The starting design was a 91-residue helical minibinder set against a RelE/StbE family mRNA interferase toxin from a type II toxin-antitoxin system of the DPANN group.

Target sequence: MSYEFIFTTLCEKQINKATRKNPLLKKIINNKIDEITLHPHHYKPLRYNFAGERRVHIMRNYVLKFKIDEKNKIITFIFFGHHDKAY

Starting design: DFDVIAFQHLLLMARLRREFVEAKKRGDVKGAIRAAEAILKAIESAIRKAKAALAASTSPKERREIKAFIEAERKNYRKFQRYLREQRALQ

Structure prediction before any mutation:
Amino acid sequence: MSYEFIFTTLCEKQINKATRKNPLLKKIINNKIDEITLHPHHYKPLRYNFAGERRVHIMRNYVLKFKIDEKNKIITFIFFGHHDKAY
Amino acid sequence: DFDVIAFQHLLLMARLRREFVEAKKRGDVKGAIRAAEAILKAIESAIRKAKAALAASTSPKERREIKAFIEAERKNYRKFQRYLREQRALQ
Repeated sequence: MSYEFIFTTLCEKQINKATRKNPLLKKIINNKIDEITLHPHHYKPLRYNFAGERRVHIMRNYVLKFKIDEKNKIITFIFFGHHDKAY
Repeated sequence: DFDVIAFQHLLLMARLRREFVEAKKRGDVKGAIRAAEAILKAIESAIRKAKAALAASTSPKERREIKAFIEAERKNYRKFQRYLREQRALQ
């Protein structure tokens, strides 16, 4: 079952900035978004105080955060950035 | 280059779907129709580019990826095409 996805304006900007000079990162992000939309519940929510946010590491240094709208079967990607700035 | 085609399409679709969802939430039927029409055009362009990349590809792995992309986007196309048919029947 595949979910639809959207980006927040922040996440769109972050992805564009990070991938501008990194074609390998473009492919990795695309592949990871495909995986997330097919198996979104594989990625468990963050710790107790996070409002249902889920995260996936991309390469060693980046984190992609998303939330799931189960009613509409939509994933919202809310943050992409360096590991230190994701928290 | 298929990786570039897929990435540009991913970014465009994520923006257009946001516009579609937001229009529906605010009850803007004409806005939702415009977003759905833009989505269909984006999918048509992506499939056309992906078919050209498939014809040029000699990598079995890449060919499988391109074929899967085309099939997934055909399903998306039918979904939004159905939405538009239903909205036009209400108009």

The binder's first helix formed most of the interface. Its Phe7, Leu10 and Leu11 covered a largely hydrophobic patch spanning the target's helices and a strand, while its Ala14, Arg17 and Arg18 lay along that strand (target Glu4 to Phe7). The third helix added salt bridges to target Lys27 and Glu4. All structures were computed, and every effect came from comparing predicted interfaces rather than from measurement.

## Trial 1: Ala14

The binder received glycine in place of Ala14, which rested against target Phe5, Ile6 and Phe7. Predicted association was strongly favored over that of the start, and this variant became the working design. Gly14 formed a backbone-to-backbone hydrogen bond with target Phe7, while binder Leu11, Arg15 and Arg18 gained contacts with target Ile15, Glu12 and Thr8, respectively. Removing the methyl group probably let the helix settle closer to the strand.

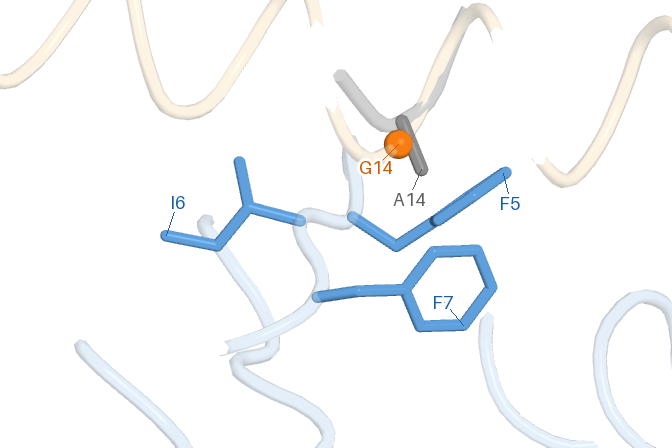
Glycine (orange) in place of binder Ala14 (gray), with target Phe5, Ile6 and Phe7 in blue. Here and below, any dashes link polar atoms that lie close in one sampled model; the text counts only contacts that most of the models share.

## Trial 2: Arg34

Glutamate went in place of Arg34, a residue of the binder's second helix with no lasting target contact. This form was predicted to grip about as tightly as the working design and was not kept. Glu34 also stayed clear of the target, which likely explained why reversing the charge mattered little.

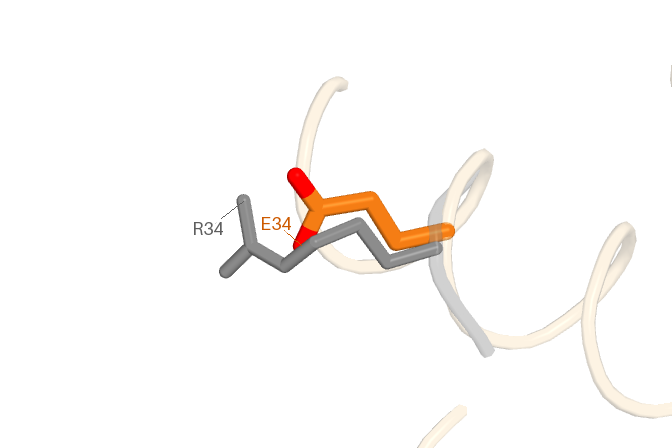
Glutamate in place of binder Arg34, with no target residue nearby.

## Trial 3: Leu11

This trial put lysine in place of Leu11, which lay against target Phe7 and Ile15. The computed affinity trailed far behind that of the working design. No reliable bound arrangement emerged, plausibly because burying a charge against these hydrophobic residues was too costly.

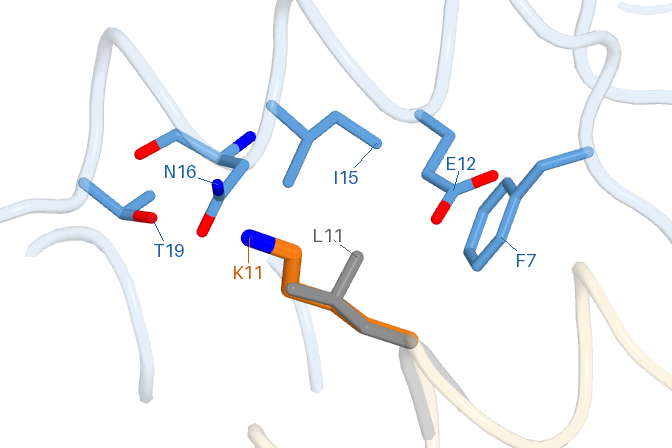
Lysine in place of binder Leu11, overlaid on the earlier pose near target Phe7, Glu12 and Ile15.

## Trial 4: Leu10

Valine was tried in place of Leu10, which nestled among target Phe5, Phe7, Asn30 and Ile33. Modelled association was disfavored relative to the working design. Val10 kept both phenylalanine contacts but lost the other two, and binder Phe7 parted from target Ile29. Valine seemed too short to span both strand and helix.

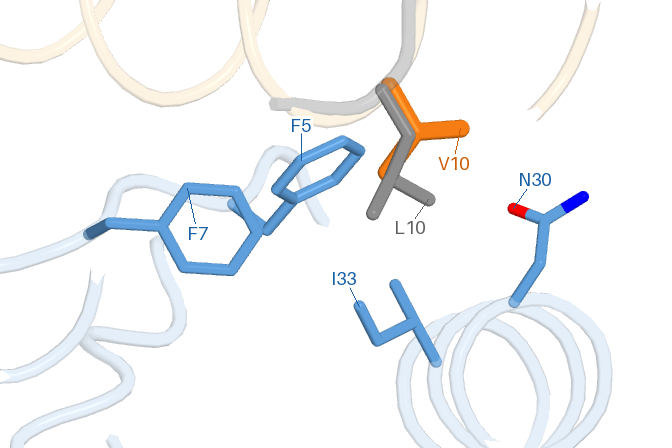
Valine in place of binder Leu10, with target Phe5, Phe7, Asn30 and Ile33.

## Trial 5: Lys79

The binder's third helix took glutamate in place of Lys79, a salt-bridge partner of target Glu4. The predicted grip was about as tight as before, and the working design kept lysine. Glu79 sat near the like charge of Glu4 without evident penalty, perhaps because solvent screened charges at this position.

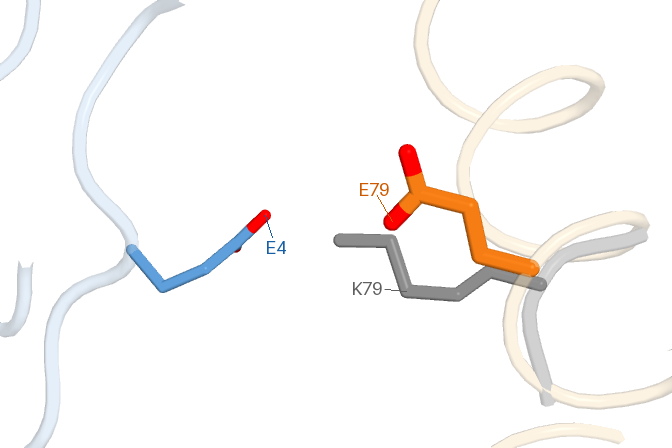
Glutamate in place of binder Lys79, beside target Glu4.

## Trial 6: Gly14

Valine went in place of Gly14, whose backbone was hydrogen-bonded to that of target Phe7. The expected affinity fell far below that of the working design. The variant could not be placed on the target with confidence. A branched side chain presumably blocked the close approach that even alanine had appeared to hinder.

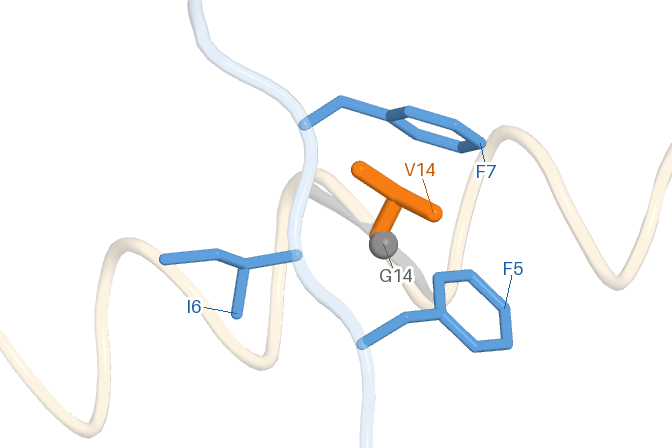
Valine in place of binder Gly14, overlaid on the earlier pose with target Phe5, Ile6 and Phe7.

## Trial 7: Phe80

The substitution was tyrosine in place of Phe80, a third-helix residue without a persistent target contact. Predicted association was favored over that of the working design, and tyrosine was carried forward. Tyr80 hydrogen-bonded to target Glu4, suggesting that the added hydroxyl gave the ring a way to engage the carboxylate.

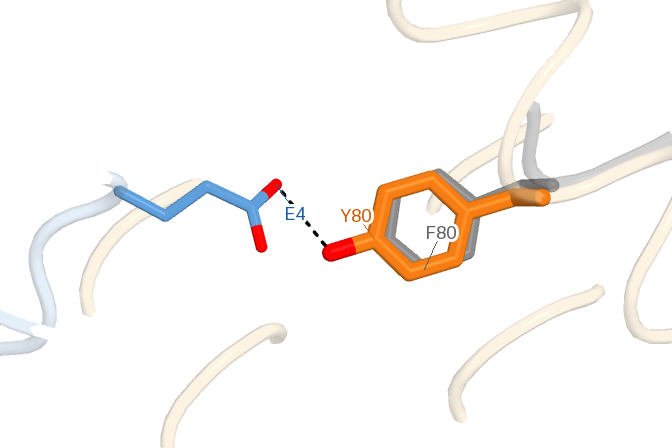
Tyrosine in place of binder Phe80, beside target Glu4.

## Trial 8: Phe7

Glutamate was tried in place of the binder's Phe7, whose ring touched target Ile15, Thr19, Lys26 and Ile29. This form was predicted to grip far less tightly than the working design. Its position on the target was uncertain. A carboxylate was probably a poor replacement for the ring's broad nonpolar surface, even with Lys26 nearby.

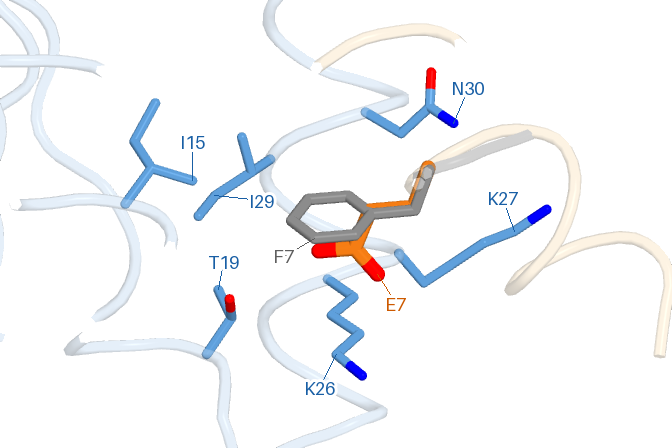
Glutamate in place of binder Phe7, overlaid on the earlier pose near target Ile15, Thr19, Lys26 and Ile29.

## Trial 9: Leu10

The binder took phenylalanine in place of Leu10, which contacted target Phe5, Phe7, Asn30 and Ile33. The modelled affinity trailed that of the working design. The ring reached target Asp34 but lost target Phe7. Binder Asp3 gained a backbone hydrogen bond to target Asn30, while binder Phe7 and Glu65 lost target Ile29 and Lys27, respectively. The extra bulk may have shifted the binder.

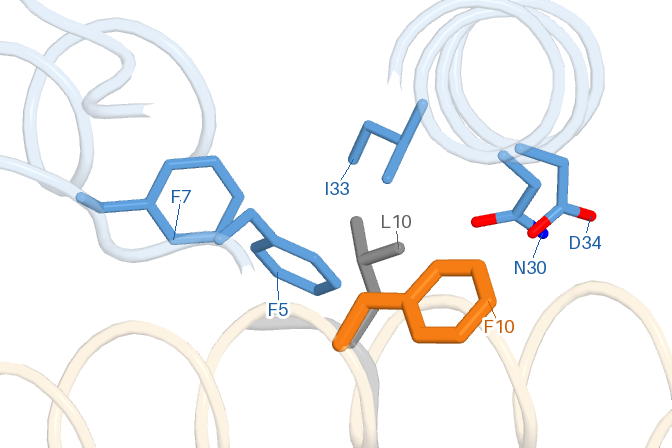
Phenylalanine in place of binder Leu10, with target Phe5, Phe7, Asn30, Ile33 and Asp34.

## Trial 10: Arg18

Asparagine went in place of Arg18, which touched target Ile6, Thr8 and Thr9, hydrogen-bonded to the target's Phe7 backbone and formed a salt bridge with its Glu12. Computed association was strongly disfavored relative to the working design. Asn18 retained only the Ile6 contact and the hydrogen bond, apparently lacking the reach and charge for the rest.

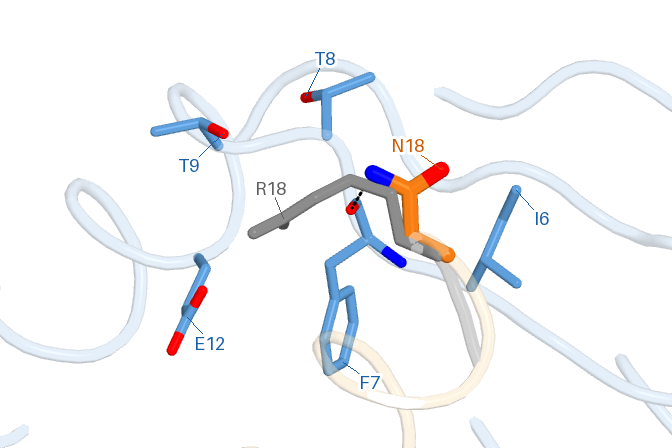
Asparagine in place of binder Arg18, with target Ile6 through Thr9 and Glu12.

## Trial 11: Ile43

The binder's second helix received valine in place of Ile43, which lay off the interface. The expected grip was essentially unchanged, and the working design stayed as it was. Val43 made no regular target contact either, and the helices presumably tolerated the loss of one carbon.

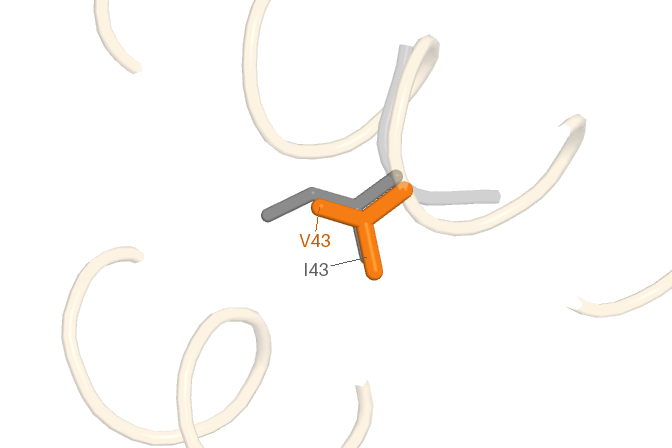
Valine in place of binder Ile43, with no target residue nearby.

## Trial 12: Arg18

Glutamine was tried in place of Arg18, which engaged target Ile6 through Thr9 and paired with target Glu12. The predicted affinity lagged far behind that of the working design. Gln18 touched only Ile6, binder Leu11 lost target Ile15, and binder Gly14 lost its hydrogen bond. A neutral amide, even one longer than asparagine, seemed unable to anchor the helix as arginine had.

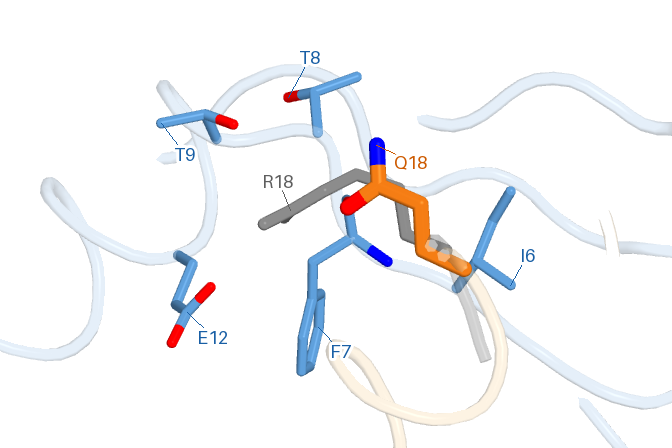
Glutamine in place of binder Arg18, with target Ile6 through Thr9 and Glu12.

## Trial 13: Leu10

This trial put isoleucine in place of Leu10, amid target Phe5, Phe7, Asn30 and Ile33. Modelled association was heavily disfavored relative to the working design. Ile10 kept all four partners. Binder Asp3 and Phe7 gained contacts with target Asn30, but binder Phe7 lost target Ile29 and binder Glu65 lost its salt bridge. Branching near the backbone may have altered how the helix sat, though the contacts did not explain so large a drop.

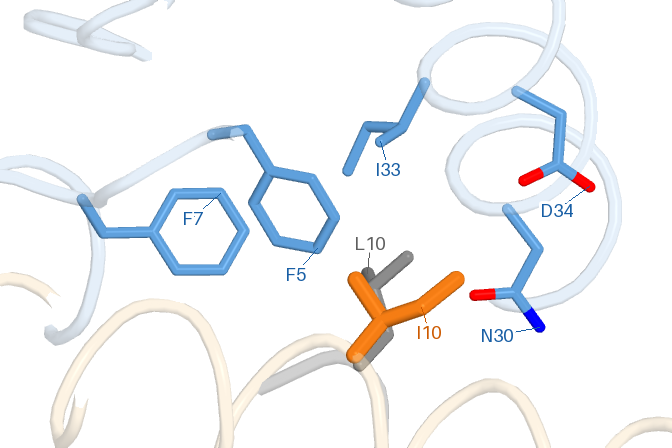
Isoleucine in place of binder Leu10, with target Phe5, Phe7, Asn30, Ile33 and Asp34.

## Trial 14: Leu11

Serine went in place of Leu11, which covered target Phe7 and Ile15. The serine form was predicted to hold the target far less tightly than the working design. It yielded no dependable bound structure. Together with the lysine result, this suggested that the position needed hydrophobic bulk.

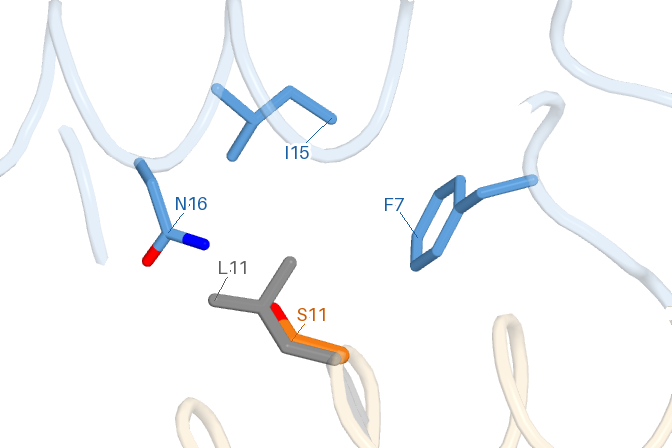
Serine in place of binder Leu11, overlaid on the earlier pose with target Phe7, Ile15 and Asn16.

## Trial 15: Phe2

The binder took glutamate in place of Phe2, which sat early in the first helix without consistently touching the target. The computed affinity fell short of that of the working design. Glu2 found no partner either, but the salt bridge from binder Glu65 to target Lys27 disappeared. The effect was probably indirect, and the contacts left its cause unclear.

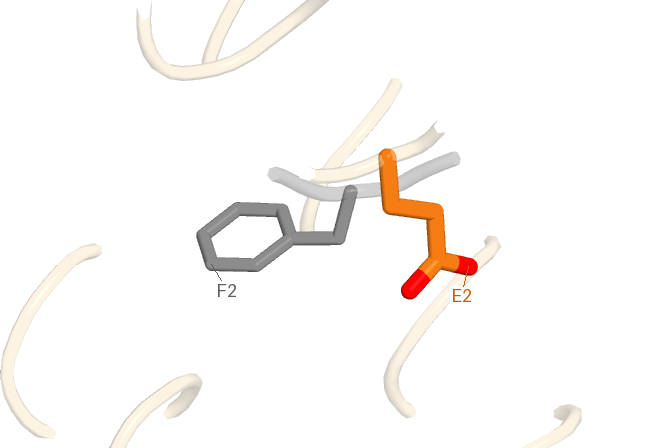
Glutamate in place of binder Phe2, with no target residue nearby.

## Trial 16: Tyr83

Arginine was tried in place of Tyr83, on the binder's third helix, where it had no stable target contact. Predicted association was favored over that of the working design, so arginine was carried forward. Arg83 formed a salt bridge with target Glu4, and binder Tyr80 now also leaned against that glutamate. The long, positive side chain likely reached a carboxylate that Tyr83 had left unused.

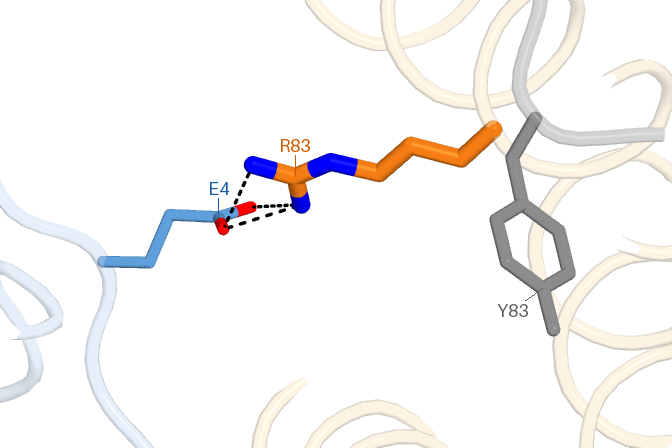
Arginine in place of binder Tyr83, beside target Glu4.

## Trial 17: Arg18

The substitution was tyrosine in place of Arg18, which contacted the target's Ile6, Thr8, Glu12 and Phe7 backbone. This form had a far looser modelled grip than the working design. Tyr18 lay against target Ile6 and Phe7 but made neither the salt bridge nor the backbone hydrogen bond. Aromatic packing apparently could not replace those polar links.

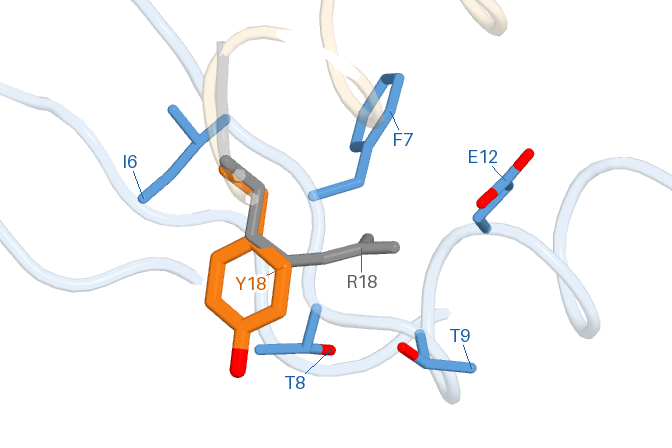
Tyrosine in place of binder Arg18, with target Ile6 through Thr9 and Glu12.

## Trial 18: Leu10

With Arg83 now present, phenylalanine again went in place of Leu10, among target Phe5, Phe7, Asn30 and Ile33. The expected affinity trailed that of the working design. Phe10 gained target Asp34 but lost target Phe7 and Ile33. Binder Asp3 and Phe7 picked up target Asn30, while binder Glu65 lost its salt bridge. The ring again seemed to fit less well than leucine.

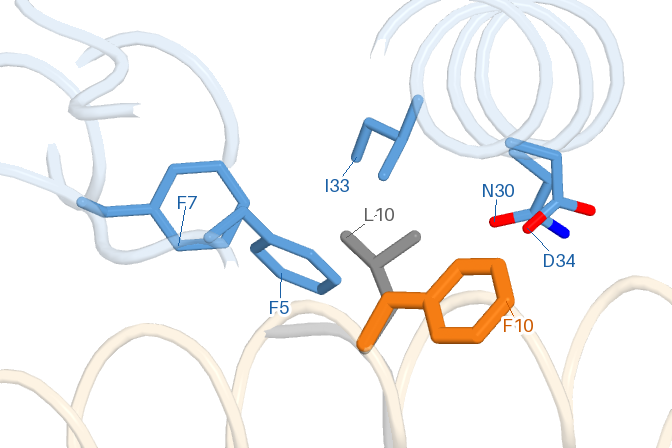
Phenylalanine in place of binder Leu10, with target Phe5, Phe7, Asn30, Ile33 and Asp34.

## Trial 19: Ala6

The binder received asparagine in place of Ala6, which only grazed target Asn30. Predicted association was on par with the working design, and alanine stayed. Asn6 made equally slight contact, suggesting that the position lay at the rim of the interface.

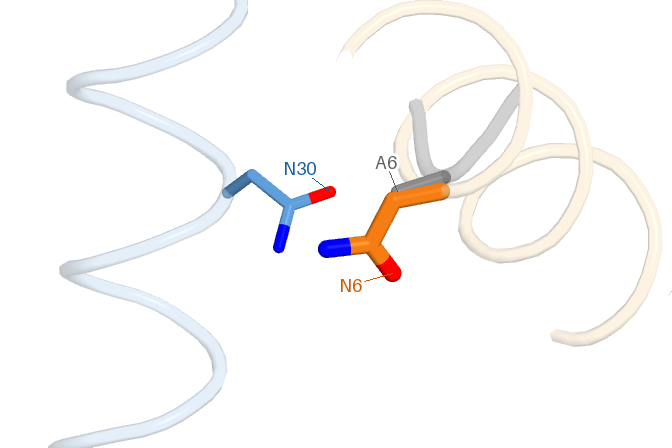
Asparagine in place of binder Ala6, beside target Asn30.

## What the predictions favored

The best design overall carried glycine in place of Ala14, tyrosine in place of Phe80 and arginine in place of Tyr83. Its interface was modelled with confidence, and its predicted binding far exceeded that of the start.

Final design: DFDVIAFQHLLLMGRLRREFVEAKKRGDVKGAIRAAEAILKAIESAIRKAKAALAASTSPKERREIKAFIEAERKNYRKYQRRLREQRALQ

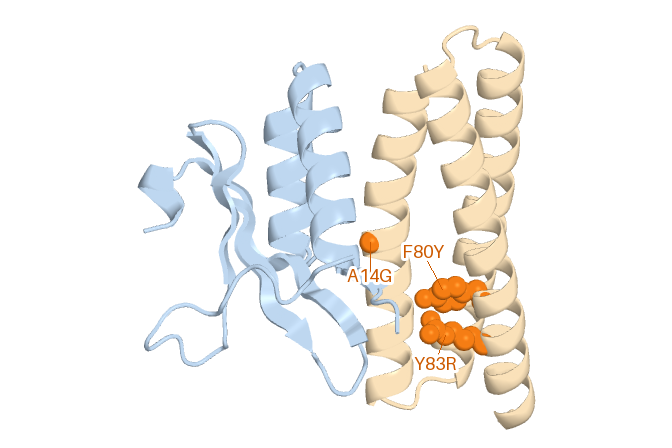
The whole final complex, with the target pale blue, the binder pale orange and the side chains that differ from the start as orange spheres.

The predictions favored a binder whose first helix lay close against the target's strand, with glycine at position 14 to allow a backbone hydrogen bond and arginine at 18 to reach both that strand and target Glu12. The hydrophobic patch was best served by binder Phe7, Leu10 and Leu11. Shape appeared to matter at position 10, where valine, isoleucine and phenylalanine all fared worse than leucine. On the third helix, tyrosine at 80 and arginine at 83 were favored as partners for target Glu4.

The substitutions tried at binder positions 6, 34, 43 and 79 made little difference. Those to avoid, by these predictions, were a side chain at 14, charged or small polar residues at 7 or 11, neutral replacements for Arg18, and glutamate at 2.